# Side-chain choices in a nanobody against a cyanobacterial acetyltransferase

The target, an acetyltransferase from Cyanobacteriota: MSISSGWKSPEISQAAFVAANAVIIGSVSIAARASIWYGSVVRGDIERIEIGECTNIQDGAILHSDPGMPTILEDHVTVGHRAVIHSAYVERGSLIGIGAIVLNGVRVGTGSIIGAGAVVTKNIPPGSLVVGLPGKVIRQLTSTEITELIEHAEKYYQLALFHATNG

The starting nanobody (VHH): QWQLVESGGGLVQAGGSLRLSCTASGFTVSSFSNGWYRQTAGNEREWVAWIDRKGDTTYADSVKGRFTISRDNAKNTVYLQMNSLKPEDTAVYYCAAQLLPLDFTSIDAYWGQGTPVTVSS

Co-folded model of the target and the binder:
């Protein structure tokens, strides 16, 4: 199979901050107030990747998509340091913990936390706290905890502005 | 040094009530989110109820409307009021305290020793 000339250029002009050493390739759209941090890789060469408003892709995180299975992150999503999201759908306000892995076909329900190092192989209901390998729901989050996830993403946006203007 | 001690378990008839207590020593319960899990023989611990640092609560579907979690900061104690008890509520009940840090880097919990609850039919 030959790769056709000219991958689609990433649509990154709306981002609040994109680190100079981040690698963003191909069919990638990044919405307003989103940030792409140091050493991360967003590789939309096979299938598209969509990054929602005020979503942060932290240092060293990796996003990639298989054919027909896009990676889609809704608004106010946090993707922790060195997390990997592959062909998955992450709903609004969810947090993917440091070093966590979200695998093909998974939908992470709104306002959920995927704990550090967890490996998620199944859909996650909204408002879930998930830990382990394989990832298991260990309780529901309270409404206050879910609100704190949104606030965390907004704090990361403010941090992104600082890096964009002072760095 | 840091301990959670449960009390209030025992034998009760179906339809009855019990109140479990979980008293912390060595730390302040209001600095943590707190909750209850339960475990039957041969099974994993099952989440029951949770109360966060601001007092907001959430419950497993199997206990909604029957169980109420609360916290008394002056007594450094978390309570689980269990009403309309059923035989399937029979388990060892464990209280937990969890600090969910702002960067979400750790989801460690401190556990009590457990208090057995038996609901007879």
């Amino acid at each position: 199979m030959s790769i056709s000339s000219g991958w689609k250029s990433p649509e990154i002009s709306q981002a609040a901050f994109v680190a100079a050493n981040a690698v963003i390739i191909g069919s990638v759209s990044i919405a307003a107030r989103a940030s792409i941090w140091y050493g991360s890789v967003v590789r939309g060469d096979i299938e598209r990747i969509e990054i929602g408003e005020c979503t942060n892709i932290q240092d060293g995180a990796i996003l990639h998509s298989d054919p027909g299975m896009p990676t889609i992150l809704e608004d106010h999503v946090t993707v922790g340091h060195r997390a990997v999201i592959h062909s998955a759908y992450v709903e609004r306000g969810s947090l993917i913990g440091i070093g966590a892995i979200v695998l093909n076909g998974v939908r992470v329900g709104t306002g959920s936390i995927i704990g550090a190092g967890a490996v998620v192989t199944k859909n996650i209901p909204p408002g879930s706290l998930v830990v382990g390998l394989p990832g298991k729901v260990i309780r529901q989050l309270t409404s206050t905890e879910i609100t704190e996830l949104i606030e965390h993403a907004e704090k990361y946006y403010q941090l992104a502005l600082f890096h964009a203007t002072n760095g | 040094q840091w301990q959670l001690v449960e009390s209030g378990g025992g034998l009760v008839q179906a339809g009855g009530s019990l109140r479990l207590s979980c008293t912390a020593s060595g730390f302040t319960v209001s600095s943590f989110s707190n909750g209850w899990y339960r475990q039957t023989a041969g099974n994993e611990r099952e989440w029951v109820a949770w109360i966060d640092r601001k007092g907001d609560t959430t419950y497993a579907d199997s206990v909604k409307g029957r169980f109420t979690i609360s916290r008394d900061n002056a007594k450094n104690t978390v309570y689980l009021q269990m009403n309309s008890l059923k035989p399937e509520d029979t388990a060892v009940y464990y209280c937990a305290a969890q600090l969910l840090p702002l960067d979400f880097t750790s989801i460690d919990a401190y556990w009590g020793q457990g208090t057995p609850v038996t609901v007879s039919s």

Numbering runs sequentially along each chain, not by an antibody scheme. The site on the target combines strand residues, including L129 and I138 to Q140, loop residues such as L95, I98, I113 and A116, and a helix that follows T142 and carries T144, E145, E148, L149 and H152. The nanobody's framework meets the strands, CDR2 covers the start of the helix, and CDR3 reaches the largely hydrophobic loops.

All structures and binding outcomes here are predictions, with no measurements behind them. Each variant is built on the running best and compared with it, and its substitutions carry forward only if it takes that place.

## 1. T105G

With T105G in CDR3, computed binding goes up, and this variant becomes the running best. The threonine rests against target I98, whereas glycine only grazes target A116, and binder F104 loses its packing against target L95 and H152. Lost contacts do not explain a gain, though glycine may let the loop adopt a more comfortable backbone conformation.

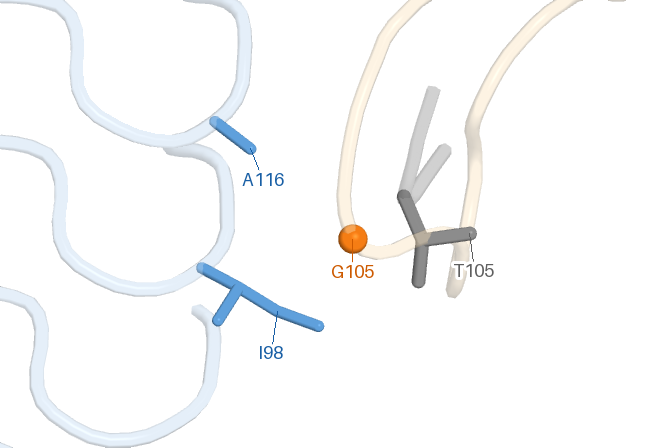
T105G beside target I98 and A116, with the old side chain gray, the new residue orange and target residues blue. These views use one predicted model apiece and draw its polar contacts as dashes; the text follows the consensus of the predictions, so the two can differ.

## 2. Q98I

The CDR3 substitution Q98I makes the nanobody far less likely to bind, by the model. Glutamine hydrogen-bonds to target R139, while isoleucine has no polar group to offer and merely brushes target I138. Binder S33 picks up a bond to the arginine, apparently an inadequate replacement.

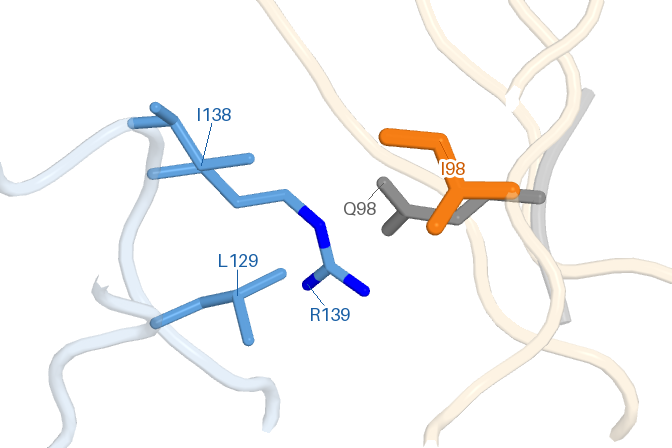
Q98I with target L129, I138 and R139.

## 3. L100F

Computed binding goes down with L100F in CDR3. Leucine lies against target I113 and E145; phenylalanine keeps both contacts and also reaches target E148. Extending a nonpolar ring toward another carboxylate may cost more than the added contact returns.

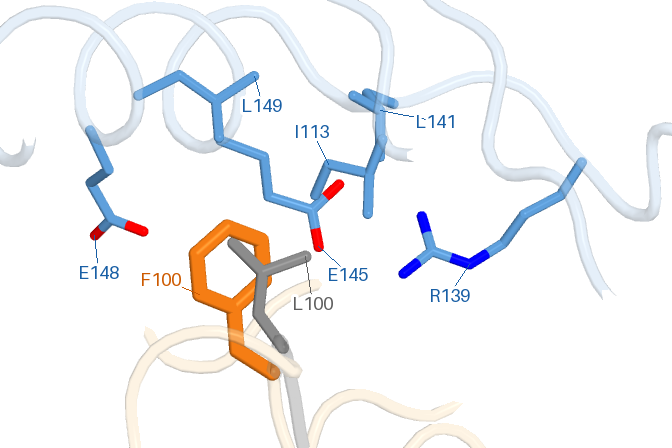
L100F among target residues including I113, E145 and E148.

## 4. R53G/L100T/F104W

Combining R53G in CDR2 with L100T/F104W in CDR3 lowers computed binding. Tryptophan settles against target I98, which phenylalanine only skims. However, threonine gives up leucine's contacts with target I113 and E145, glycine loses a faint touch on target E148, and binder I107 no longer rests on target L129. The lost packing may outweigh the gain, but no single substitution can be blamed.

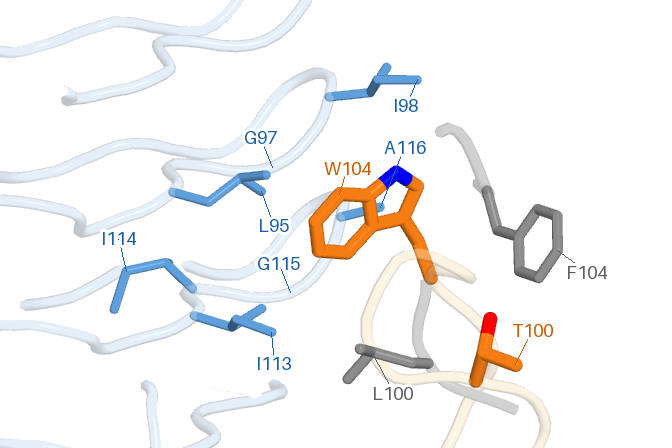
F104W and L100T near target I98, I113 and A116, with the old binder laid onto the new pose.

## 5. D56L/S106I

The D56L/S106I variant is less likely to bind, by the model. In CDR2, D56 hydrogen-bonds to the backbone of target S143 and T144 and to the T144 side chain. A carboxylate suits the start of a helix, where backbone NH groups lack partners. Leucine cannot accept these bonds, which probably explains the decline, although binder D52 gains one to target T144. CDR3 position 106 stays in marginal contact with target A116.

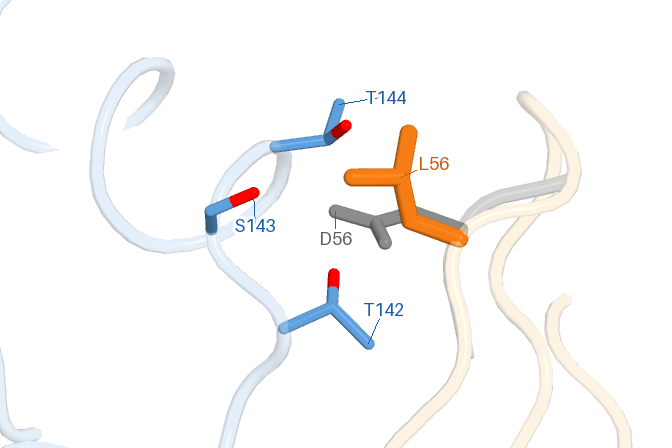
D56L beside target T142, S143 and T144.

## 6. D56Y

D56Y alone sends computed binding sharply down. Tyrosine leans on target T144 but reproduces none of aspartate's hydrogen bonds. Binder D52 is no longer close to the like charge of target E145, yet any relief seems small beside the loss. This single substitution supports the view that D56 caps the target helix.

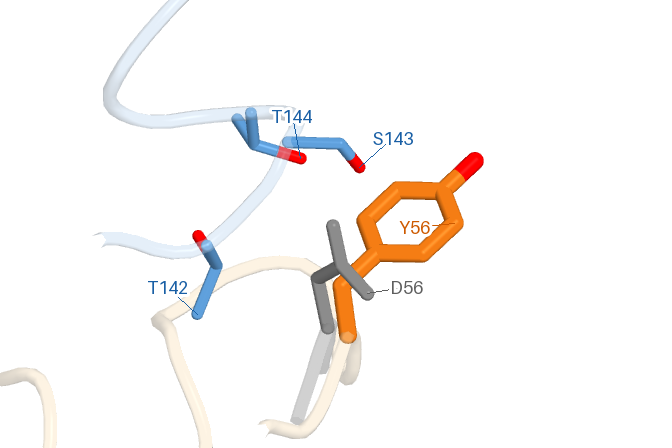
D56Y with target T142, S143 and T144.

## 7. D52Q/D56Y/Y59L

With D52Q/D56Y/Y59L in CDR2, the nanobody is far less likely to bind, by the model. Beforehand, the two aspartates bond to target T142, S143 and T144, and binder Y59 lightly touches target Q140. The variant cannot be placed reliably on the target, so its contacts are unknown. D56Y is damaging by itself, and the other substitutions do not rescue it.

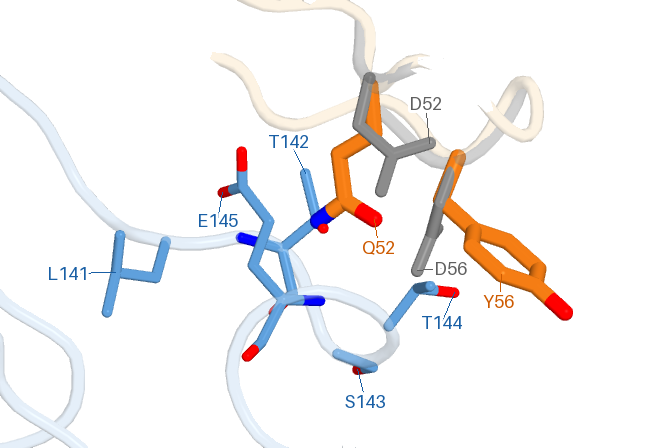
D52Q and D56Y near target L141 to E145, with the variant laid onto the earlier design's pose.

## 8. T58V/L102S/D103L

Computed binding falls with T58V/L102S/D103L. In CDR3, L102 nestles against target L95, L149 and H152, while serine retains only a trace of the L95 contact. The new leucine at binder position 103 meets target H152 and Y156, and the CDR2 valine adds target Q140 to the existing T142 contact. These additions plausibly fail to repay the lost hydrophobic packing.

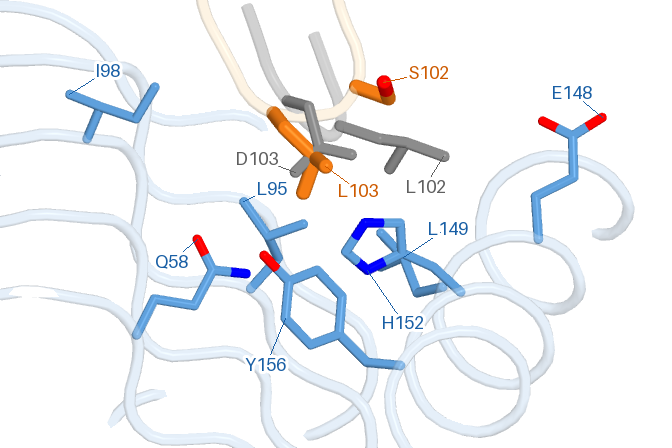
D103L and L102S with target residues including L95, L149, H152 and Y156.

## 9. W50H/L102Y

W50H/L102Y brings a large drop in computed binding. In CDR2, histidine keeps tryptophan's contact with target R139 and adds a hydrogen bond, while the CDR3 tyrosine keeps leucine's partners. Framework Y37, however, loses its bond to the backbone of target I138. That loss, the smaller ring against the arginine or the bulk of the new tyrosine could each contribute.

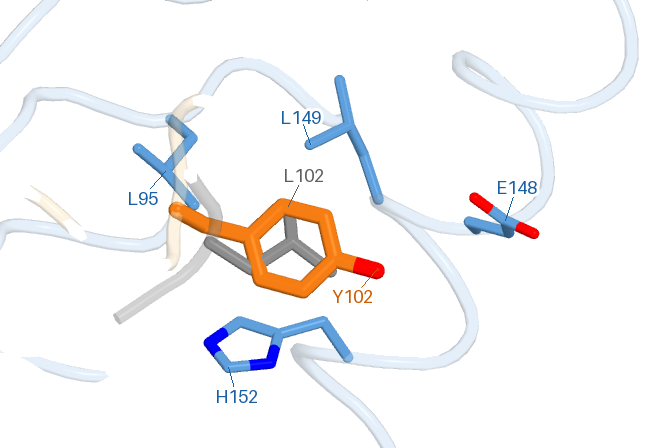
L102Y beside target L95, E148, L149 and H152.

## 10. K54D/L102V/F104Y

By the model, K54D/L102V/F104Y is less likely to bind. In CDR2, K54 forms a salt bridge with target E148, and aspartate turns this into a meeting of like charges. The shorter valine holds on to target H152 but loses L95 and L149. Either effect could account for the decline. Tyrosine, like phenylalanine, hardly engages target I98 and A116.

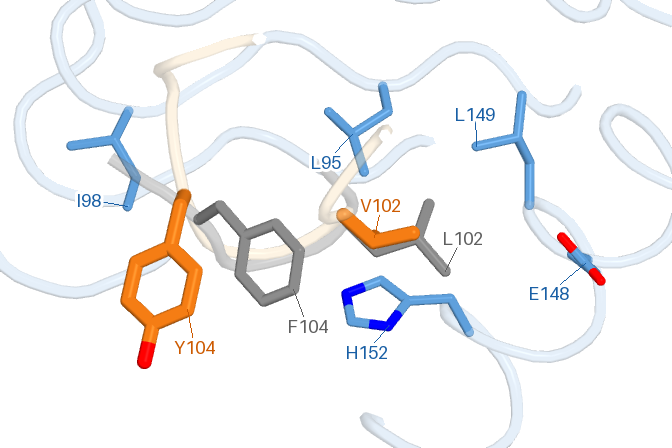
L102V and F104Y with target L95, I98, E148, L149 and H152.

## 11. D56M/L100K/S106R

Computed binding goes down with D56M/L100K/S106R. Methionine touches target T142 but cannot cap the helix, although binder D52 again gains a bond to target T144. Lysine trades leucine's packing against target I113 and E145 for a glancing contact with E148, and arginine finds no lasting partner. The losses at binder positions 56 and 100 are the likeliest causes.

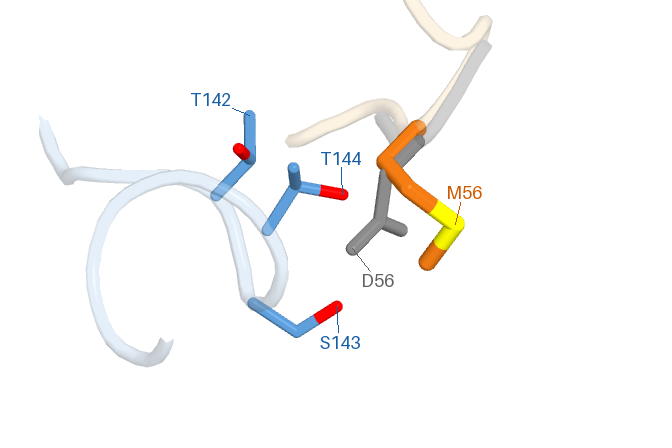
D56M beside target T142, S143 and T144.

## 12. L102I/F104Q

The L102I/F104Q variant is more likely to bind, by the model, and both substitutions join T105G in the running best. Where phenylalanine has only a light touch, glutamine lies against target I98, and the two residues share a backbone-to-backbone hydrogen bond. Isoleucine keeps target L149 and H152 while exchanging L95 for E148. Better seating of the CDR3 backbone is a reasonable explanation, though the two substitutions are not separated.

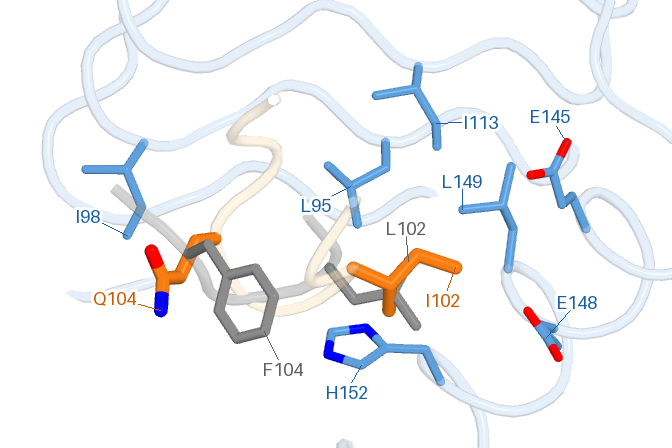
L102I and F104Q among target residues including I98, E148, L149 and H152.

## 13. I102Y

I102Y lowers computed binding. Tyrosine still meets target L149 and H152, but contacts I113 in place of E148. Meanwhile, binder L100 loses its packing against target I113, as does binder T58 against target Q140. The ring may be crowding its CDR3 neighbour off the hydrophobic surface.

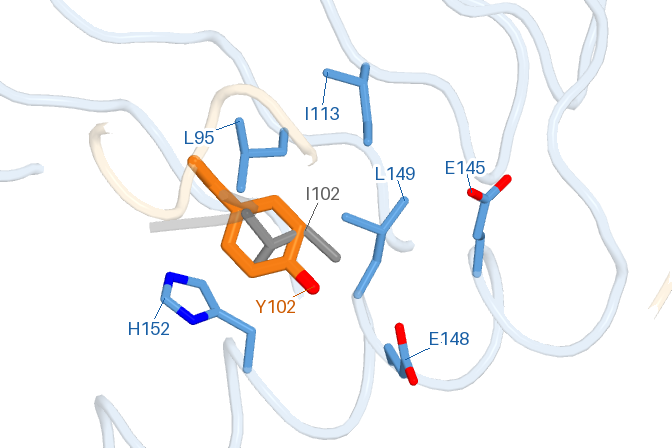
I102Y with target residues including I113, E148, L149 and H152.

## 14. D52N

With D52N, computed binding goes down steeply. Asparagine keeps the hydrogen bond to target T142, adds one to T144 and removes a like-charge pairing with E145, though it also stops packing there. These local changes hardly explain the result. Farther away, binder Q104 loses its bond and packing with target I98, and binder T58 leaves target Q140, suggesting a wider shift in the fit.

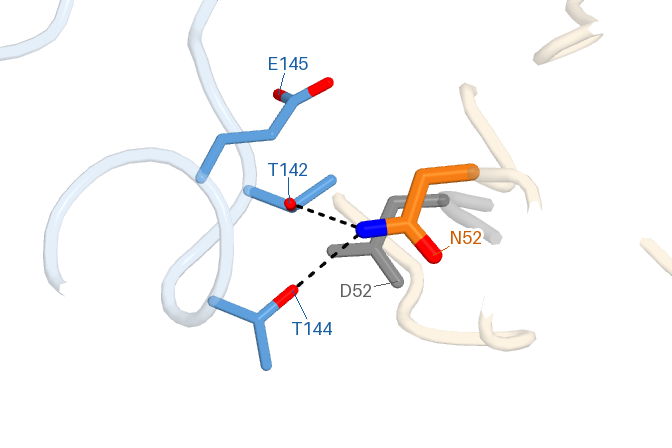
D52N beside target T142, T144 and E145.

## 15. N34L/I102L/Q104T

Computed binding goes up with N34L/I102L/Q104T, which becomes the running best. Leucine at binder position 102 regains target L95 while keeping E148, L149 and H152. Threonine preserves the packing and backbone bond with target I98, so neither requires glutamine. CDR1 position 34 has no stable target contact before or after, making any effect there presumably indirect. Fuller packing may help, but the credit cannot be divided.

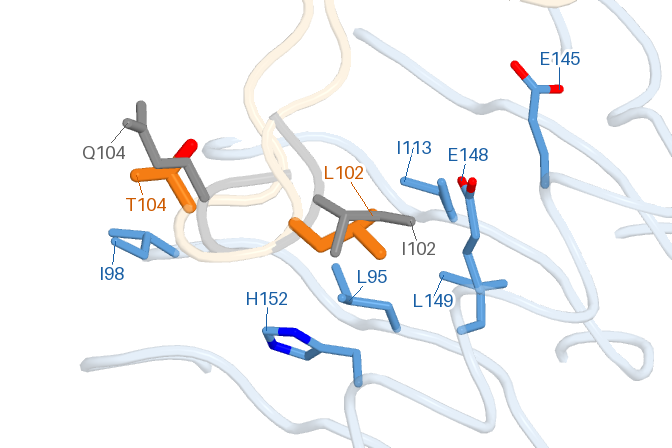
I102L and Q104T among target residues including L95, I98, L149 and H152.

## The best design and what the target wants

Variant 15 is the overall best: QWQLVESGGGLVQAGGSLRLSCTASGFTVSSFSLGWYRQTAGNEREWVAWIDRKGDTTYADSVKGRFTISRDNAKNTVYLQMNSLKPEDTAVYYCAAQLLPLDTGSIDAYWGQGTPVTVSS

It differs from the start by N34L/F104T/T105G and is far more likely to bind, by the model.

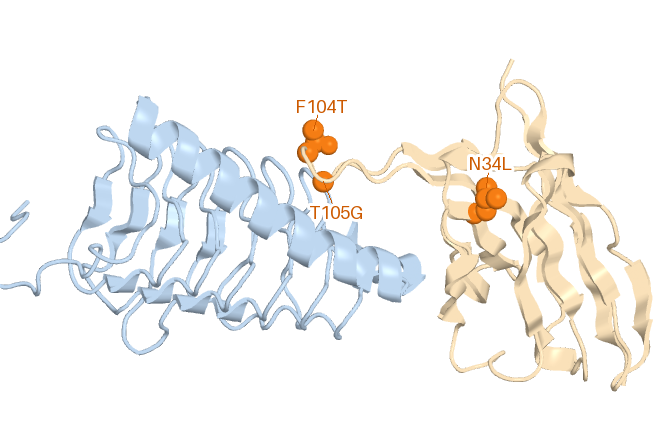
The whole final complex, with the target pale blue, the binder pale orange and side chains that differ from the start as orange spheres.

At the start of the target helix, the predictions favor aspartates at binder positions 52 and 56, bonding to target T142 and T144. Along the strands, they favor a polar partner for target R139, supplied by binder Q98. The best design also keeps binder W47 and W50 against that arginine, Y37 bonded to the backbone of target I138, and E44 paired with target K136.

In CDR3, the predictions favor medium-sized aliphatic side chains: L100 against target I113 and L129, and L102 against target L95 and the helix, with binder I107 covering target L129 and V131. They also favor glycine at 105 and, in the combinations tried, threonine or glutamine at 104. In the best design, binder T104 and G105 bond backbone to backbone with target I98 and A116, respectively.

The predictions argue against asparagine at binder position 52, bulky or nonpolar replacements at 56, isoleucine at 98, and aromatic rings at 100 or 102. Less certainly, because the evidence comes from combined substitutions, they disfavor histidine at 50, a negative charge at 54, and shorter or polar side chains at 100 and 102.